A minibinder for a DUF1090 domain-containing protein

A histidine, able both to stack and to form hydrogen bonds, stood out among the many charged side chains of the site on this target, a DUF1090 domain-containing protein from Enterobacterales. All structures and binding outcomes described here were computed rather than measured.

Target sequence: MKHTHSLLAGLLMLAPAVPALAANPAATGCEAKRQDIEQQIRYARSNGNDHRIVGLEKALSEVNAHCTDSGLRAEREADAREKTRKVTEREQELAEARADGRADKIRKKERKLDEARAELEEARAALTQ

Starting minibinder, 84 residues: QASLFGKGKLSSRERRALKRKIKSNSPAMREALLQKLKDHPQALDEDGDVDYDAFFDFLDSLSDDEVQAFENTVYAYEGKVARR

Predicted structure:
Amino acid sequence: MKHTHSLLAGLLMLAPAVPALAANPAATGCEAKRQDIEQQIRYARSNGNDHRIVGLEKALSEVNAHCTDSGLRAEREADAREKTRKVTEREQELAEARADGRADKIRKKERKLDEARAELEEARAALTQ
Amino acid sequence: QASLFGKGKLSSRERRALKRKIKSNSPAMREALLQKLKDHPQALDEDGDVDYDAFFDFLDSLSDDEVQAFENTVYAYEGKVARR
């Protein structure tokens, strides 16, 4: 049981001519995107989620065929701009709720702003990957 | 079989667990759910974000087969989002 098949798949994916140890820096760009999709596929497999695997394998195939680092960066910059607009919108909505003075609405808009800020931070983090 | 949204009526504990599972999921999964819920606006709040109580009530109204079809559509959207 402990001697088998996961090891073989891992070795083939992780033991190319590139050093396999910690000398391999974190991937960026399209390679990082491929690795992220592969990780989500592994997670879906461990949960027996066959329908999720189908969509993710198709996405991986499209990335392998068509991803470019410049195109990916442009998409990520657009996403960060969209998330920035969303934060600005949530800030305005919170200001309006405060002017209205309803405590329940103020708390809701605060949570909405926090969530939008977290999404923006995700989008900004993707720009450095 | 591991279902994303579960089957049958969701207990309060199951609702909390599912909300955590969705919120901690990949950005592609979260966006895919929102794209699918545009077809079910009763599960969205006035800002276009998931209204989790309404979403869970919507899921409770579905048969197990309908939940599976909903999940499969969300997975199809996830694949489209992930390739971008």
């Amino acid at each position: 049981m402990k001697h088998t098949h996961s090891l073989l798949a891992g070795l083939l994916m992780l033991a190319p001519a590139v050093p396999a140890l910690a000398a391999n820096p974190a991937a960026t760009g399209c390679e990082a995107k491929r690795q992220d999709i592969e990780q989500q596929i592994r997670y879906a497999r461990s949960n027996g989620n066959d329908h999720r695997i189908v969509g993710l394998e198709k996405a991986l195939s499209e990335v392998n065929a068509h991803c470019t680092d410049s195109g990916l960066r442009a998409e990520r910059e657009a996403d960060a701009r969209e998330k920035t607009r969303k934060v600005t919108e949530r800030e305005q909505e919170l200001a309006e709720a405060r002017a209205d003075g309803r405590a329940d609405k103020i708390r809701k808009k605060e949570r909405k702003l926090d969530e939008a800020r977290a999404e923006l931070e995700e989008a900004r983090a993707a720009l450095t990957q | 079989q591991a279902s994303l949204f579960g089957k049958g009526k969701l207990s309060s504990r199951e609702r909390r667990a599912l909300k955590r599972k969705i919120k901690s999921n990949s950005p592609a999964m979260r966006e895919a759910l929102l794209q699918k819920l545009k077809d079910h606006p009763q599960a969205l709040d006035e800002d276009g974000d998931v209204d989790y109580d309404a979403f869970f009530d919507f899921l409770d109204s579905l048969s197990d087969d309908e939940v599976q079809a909903f999940e499969n559509t969300v997975y199809a959207y996830e694949g489209k989002v992930a390739r971008r």

In the starting model, the binder's fourth helix ran from that histidine, His51, toward target Lys33 and Ala59. An acidic binder loop, Asp45 to Asp49, faced target Lys86, Arg90, Lys109 and Lys112. Each mutant was made from the best design so far, called the baseline, and compared with it.

1. With G79P and R83K on the binder, predicted affinity fell far below the baseline. In the fourth helix, Gly79 had grazed target Gly55 and Ala59, while Arg83 had rested against target Ala59 and Glu62. The mutant could not be placed reliably on the target. Proline often disrupts helices, which made it the likelier cause, although the substitutions were not separated.

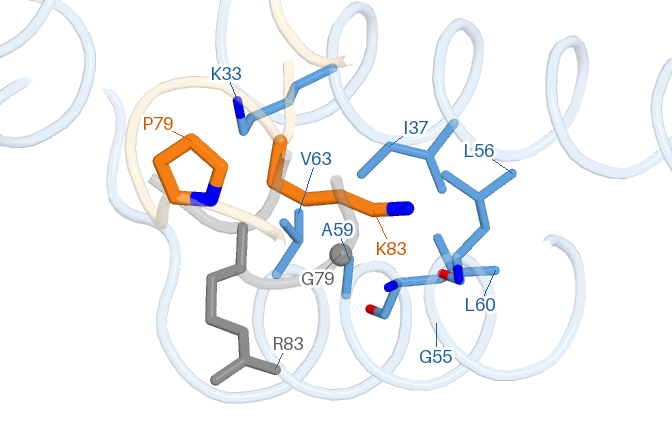
G79P and R83K overlaid on the baseline pose near target Gly55, Leu56 and Ala59, with old side chains gray, new ones orange and target residues blue. In every panel, a dashed line is a polar contact in that particular model; a bond that most other predictions lack is treated as absent in the text.

2. Put simply, A2G with D45E was predicted to leave the binder sticking about as before. Binder loop residue 2 went from resting on target Asn47 to merely brushing that region. Glu45 kept the salt bridge of Asp45 to target Lys112 and also reached Lys108. Its loop neighbors gained a bridge to target Arg90 but lost those to Lys109, suggesting that charge pairing was only redistributed. Neither substitution was kept.

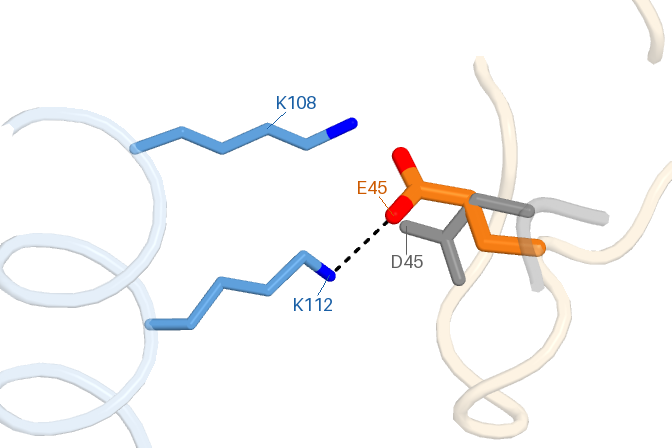
D45E beside target Lys108 and Lys112.

3. If S26Q went ahead, the baseline was expected to be roughly matched as a binder. Ser26, in a binder loop, had scarcely reached target Gln40, and the longer glutamine settled against it. Closer contact between these polar side chains apparently added little, and serine stayed.

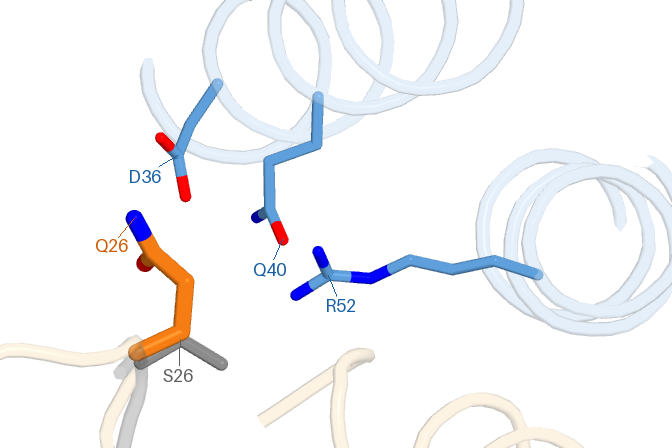
S26Q with target Asp36, Gln40 and Arg52.

4. The verdict on R83A was improved predicted binding. At the end of the fourth helix, Arg83 had lain against target Ala59 and Glu62, but with its positive charge near target Lys58. Alanine retained the contact with Ala59 and removed that charge. Relief of repulsion was a plausible reason for the gain, and R83A entered the baseline.

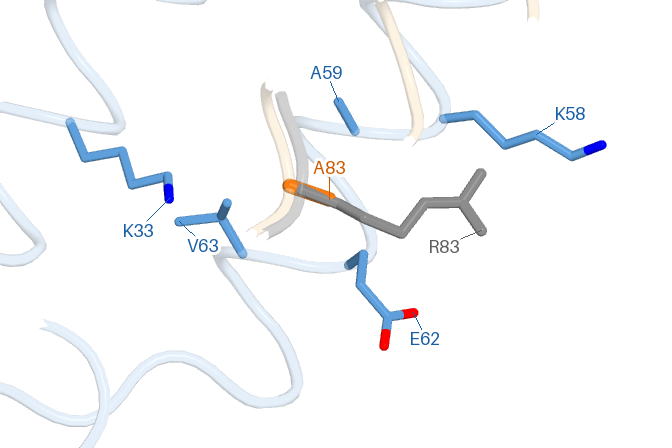
R83A with target Lys58, Ala59 and Glu62.

5. K23N and A82L were evaluated together, and this mutant was predicted to bind about as strongly as the baseline. In the binder's first helix, Lys23 had formed a salt bridge with target Glu115, whereas Asn23 found no lasting partner. Leu82, in the fourth helix, kept alanine's backbone hydrogen bond to target Lys33. Binder Asn25 and Glu78 also lost some contact with target Arg52. The effects were either minor or offsetting, and the pair was set aside.

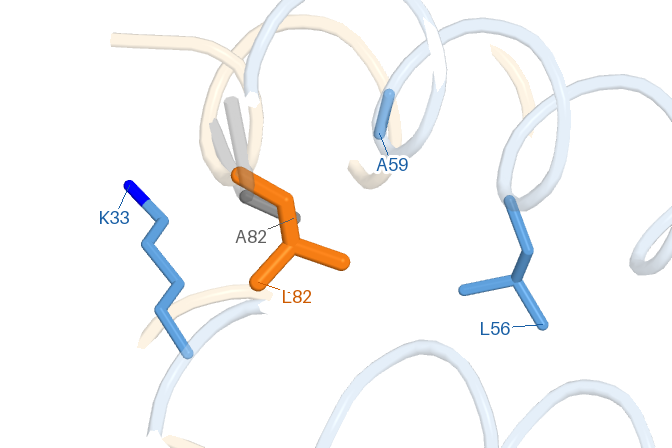
A82L with target Lys33, Leu56 and Ala59.

6. For the binder carrying D45N, modelled association was disfavored relative to the baseline. Asparagine resembles aspartate in size but lacks its charge, and the loop's salt bridge from this position to target Lys112 disappeared. Bridges from binder Lys23, Arg30 and Glu46 were lost too. Since glutamate had been tolerated here, negative charge seemed to matter more than length. Asp45 was retained.

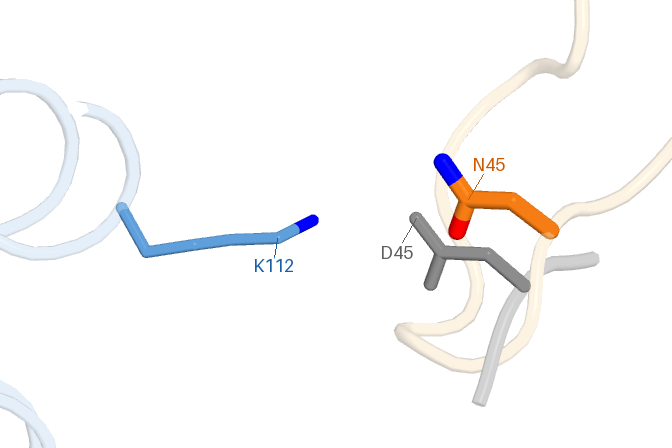
D45N beside target Lys112.

7. With D47E and Y75E on the binder, computed affinity dropped sharply from the baseline. Asp47, in the acidic loop, had paired with target Lys109 and Lys112. Tyr75, in the fourth helix, had hydrogen-bonded to target Asn49 and lain against His51 and Arg52. No dependable bound arrangement emerged for the mutant. Trading an aromatic ring for a carboxylate was the more drastic change, but either substitution could have contributed.

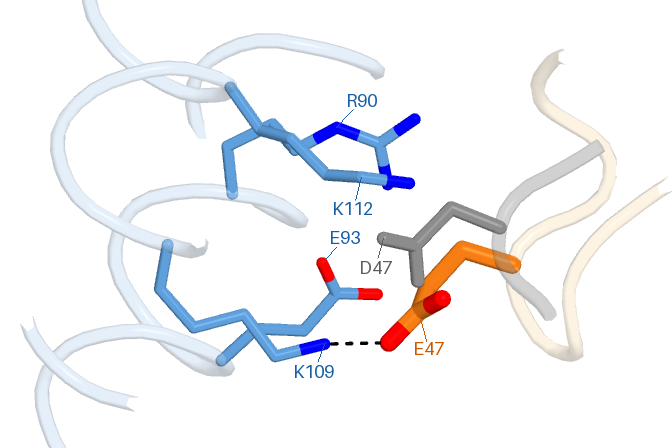
D47E among target Arg90, Glu93, Lys109 and Lys112.

8. In short, D47P left the binder's predicted grip about the same, and it was not adopted. Proline gave up the salt bridges of Asp47 and only skimmed target Arg90, but it also removed a negative charge near target Glu93. Binder Asp45 and Glu46 formed new bridges to target Lys108 and Arg90, respectively, which may have compensated. This tolerance pointed indirectly to Y75E as the costlier change in the preceding mutant.

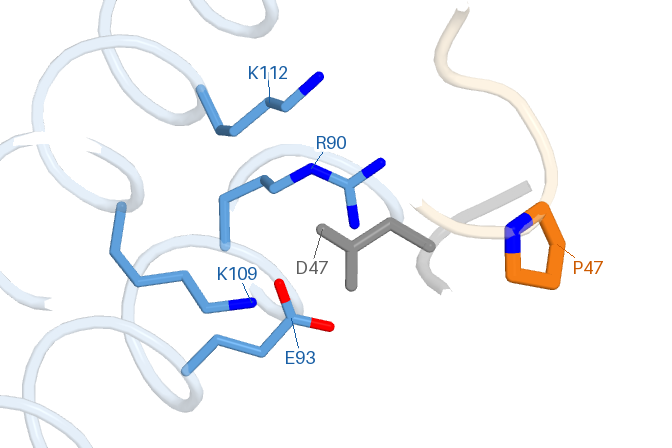
D47P among target Arg90, Glu93, Lys109 and Lys112.

9. If N25F and A82L went ahead, the baseline was expected to be outperformed. Binder loop residue Asn25 had hydrogen-bonded to target Arg52, while Phe25 made no persistent target contact. Leu82 simply preserved the backbone hydrogen bond to target Lys33, and binder Lys23 and Asp49 lost bridges to target Glu115 and Arg90. These contacts did not explain the improvement, and neither substitution was tested alone. Both were carried forward.

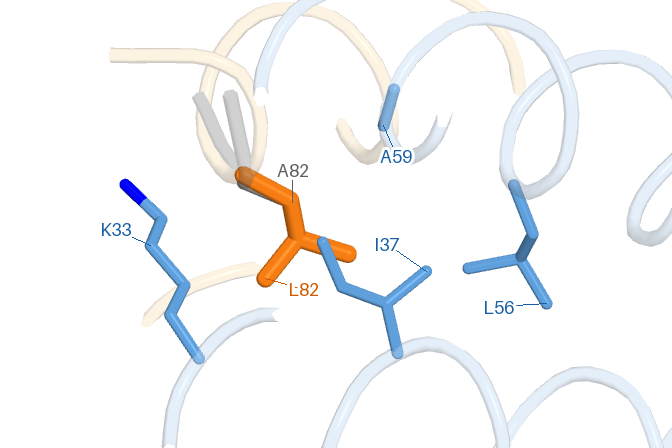
A82L with target Lys33, Ile37, Leu56 and Ala59.

10. The computed verdict on A76D with L82Y was stronger binding. Ala76 had made no regular contact, whereas Asp76 met target His51 and hydrogen-bonded to it; binder Asn72 gained a backbone hydrogen bond there as well. Tyr82 kept the backbone bond to target Lys33, added a hydrogen bond to Asp36, and nestled against Asp36, Ile37, Gln40 and Leu56. A ring tipped with a hydroxyl seemed well suited to this partly nonpolar, partly polar patch. The credit could not be divided, and both fourth-helix substitutions joined the baseline.

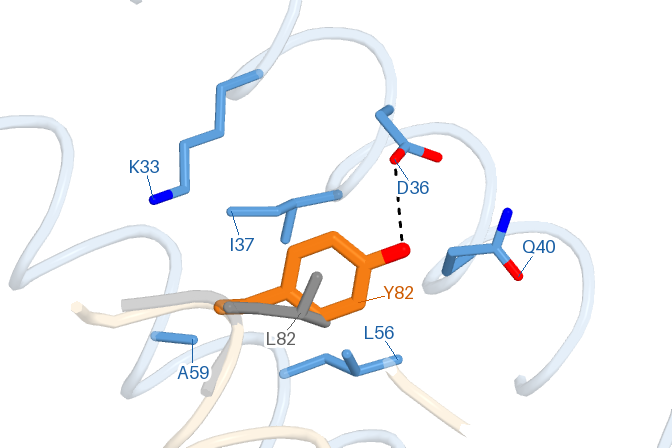
L82Y with target Lys33, Asp36, Ile37, Gln40 and Leu56.

11. G79D was evaluated, and the mutant was predicted to bind more weakly than the baseline. Where glycine had made only glancing contact, aspartate pressed on target Gly55 and formed a salt bridge with Arg52. Binder Tyr82 gained a hydrogen bond to target Gln40, but binder Tyr75 lost its bond to target Asn49, and binder Gln1 left target Gly48 and Asn49. A side chain at this close approach may have disturbed the seating of the helix. Gly79 stayed.

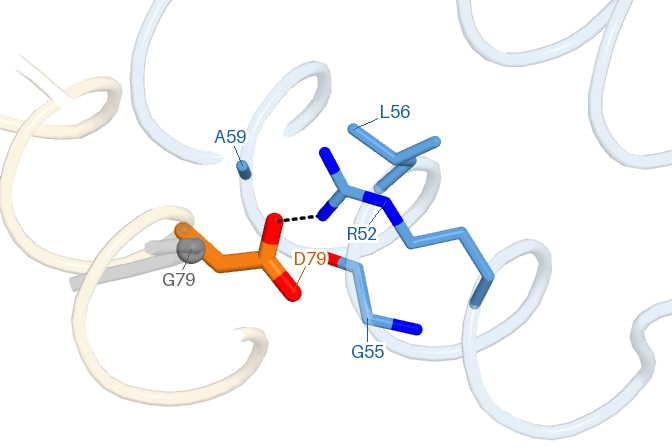
G79D with target Arg52, Gly55, Leu56 and Ala59.

12. For the binder carrying N72L, predicted association was strongly disfavored relative to the baseline. Asn72, in the fourth helix, had sat against target His51 and shared a backbone hydrogen bond with it. With leucine, the model yielded no trustworthy placement, so new contacts could not be assigned. The position appeared to depend on asparagine's compact shape, its polarity, or both.

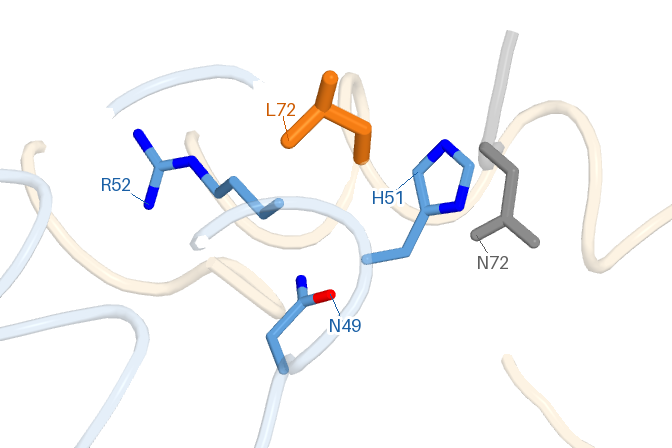
N72L overlaid on the baseline pose near target Asn49, His51 and Arg52.

13. With P41A and Y82L on the binder, predicted affinity decreased greatly from the baseline. Binder loop position 41 had no consistent target contact with either residue. Leu82 held the backbone bond to target Lys33 and touched Ile37, but lacked tyrosine's contacts with Asp36, Gln40 and Leu56. The binder shifted, and its salt bridges rearranged. Loss of the tyrosine was the more evident explanation, though an effect of P41A on loop shape could not be excluded.

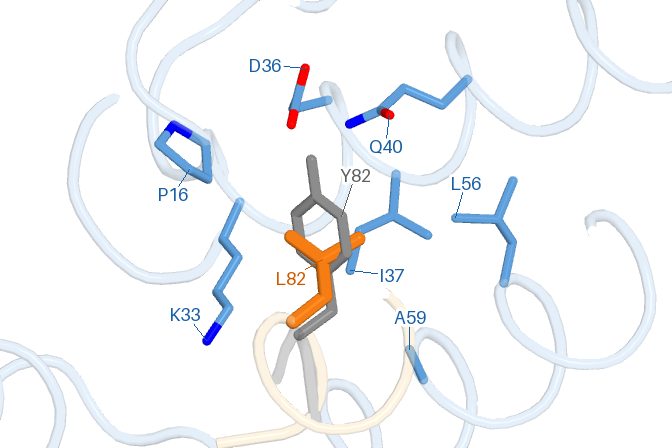
Y82L with target Lys33, Asp36, Ile37, Gln40 and Leu56.

14. Put simply, N72Q with V81D was predicted to make the binder stick far less tightly. Gln72 stayed on target His51, hydrogen-bonding to its backbone, and extended to Val54. Further along the fourth helix, Asp81 only brushed target Lys33, as valine had. The binder moved, and its Arg30 and Asp45 lost their bridges to target Glu122 and Lys112. Either the longer amide or the new charge might have displaced it, and neither was kept.

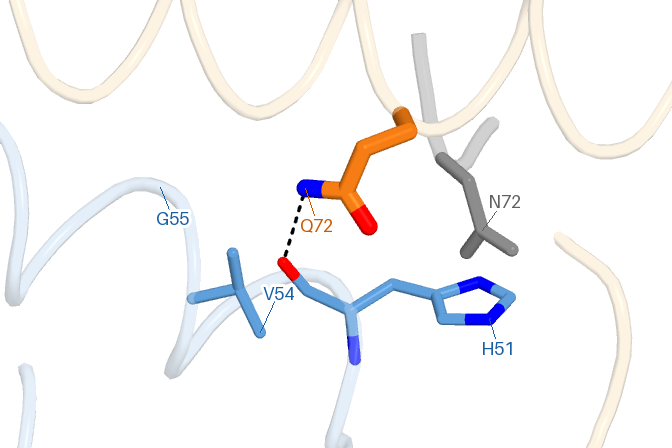
N72Q with target His51, Val54 and Gly55.

15. If E78M and V81E went ahead, the baseline was expected to remain much the better binder. In the fourth helix, Glu78 had formed a salt bridge with target Arg52, while Val81 had lain at the fringe of target Lys33. The mutant gave no convincing complex. Methionine could not replace the charge pair, but an acid at position 81 had also accompanied the previous decline, so the cause remained unresolved.

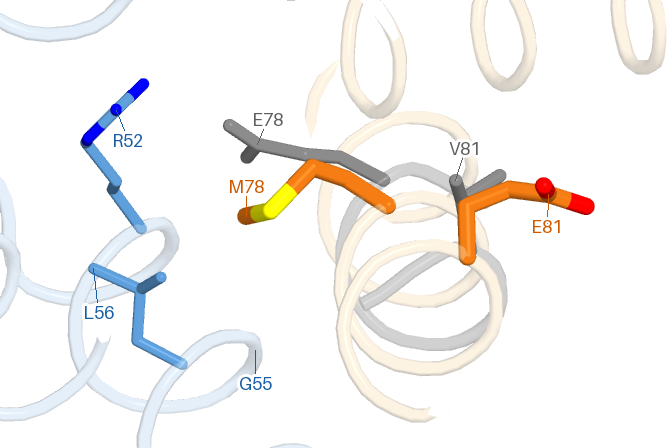
E78M and V81E with target Arg52, Gly55 and Leu56.

16. The verdict on G79I with R84W was greatly reduced predicted binding. Ile79 put a branched side chain against target Gly55 and Leu56, where glycine had hardly touched the target. At the binder's C terminus, Trp84 kept the backbone bond to target Lys33 but forfeited arginine's salt bridge to Glu75. Binder Asp76 and Ala83 also lost close contact with target His51 and Glu62. Crowding and the missing charge pair were both plausible causes, and the baseline stood.

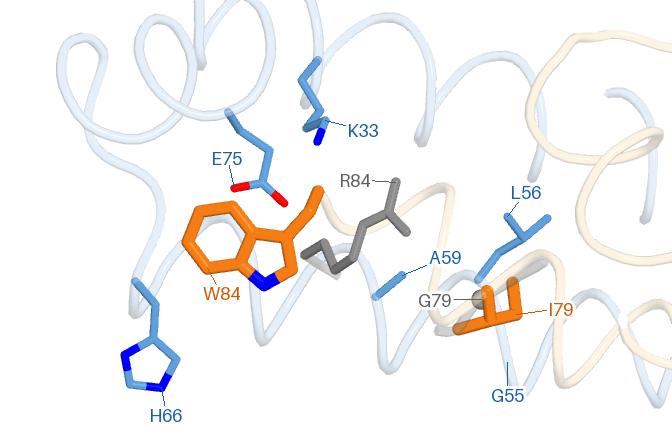
G79I and R84W with target Lys33, Gly55, Leu56 and Glu75.

The best design in the series was mutant 10, which differed from the start by N25F, A76D, A82Y and R83A. It was predicted to bind far better than the starting design, and its interface was modelled with confidence.

Final sequence: QASLFGKGKLSSRERRALKRKIKSFSPAMREALLQKLKDHPQALDEDGDVDYDAFFDFLDSLSDDEVQAFENTVYDYEGKVYAR

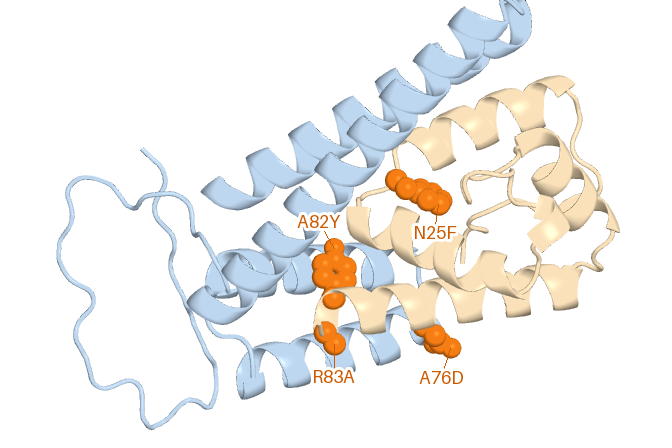
The whole final complex, with the target pale blue, the binder pale orange and the side chains that differ from the start shown as orange spheres.

The predictions favored a binder whose fourth helix fitted closely along the target. Around target Asn49, His51 and Arg52, that meant a compact amide at binder position 72, tyrosine at 75, and acids at 76 and 78. Further on, it meant glycine at 79, tyrosine at 82 for the mixed patch around target Asp36 and Ile37, a small neutral residue at 83, and arginine at 84 opposite target Glu75. Single substitutions supported the preferences at 72, 79 and 83; the others rested on paired substitutions and modelled contacts. Binder Phe25 belonged to the best design without an evident interface role.

Opposite the target's basic patch, the predictions favored an acidic loop. Negative charge mattered at binder position 45, Glu46 and Asp49 supplied further salt bridges, and position 47 tolerated proline. Nearby, binder Arg30 paired with target Glu122, though it was never varied. The predictions argued against neutralizing position 45, placing leucine at 72 or aspartate at 79, and keeping arginine at 83 near target Lys58. Less directly, they also disfavored other replacements of Gly79, acids at 75 or 81, and the loss of binder Glu78, Tyr82 or Arg84.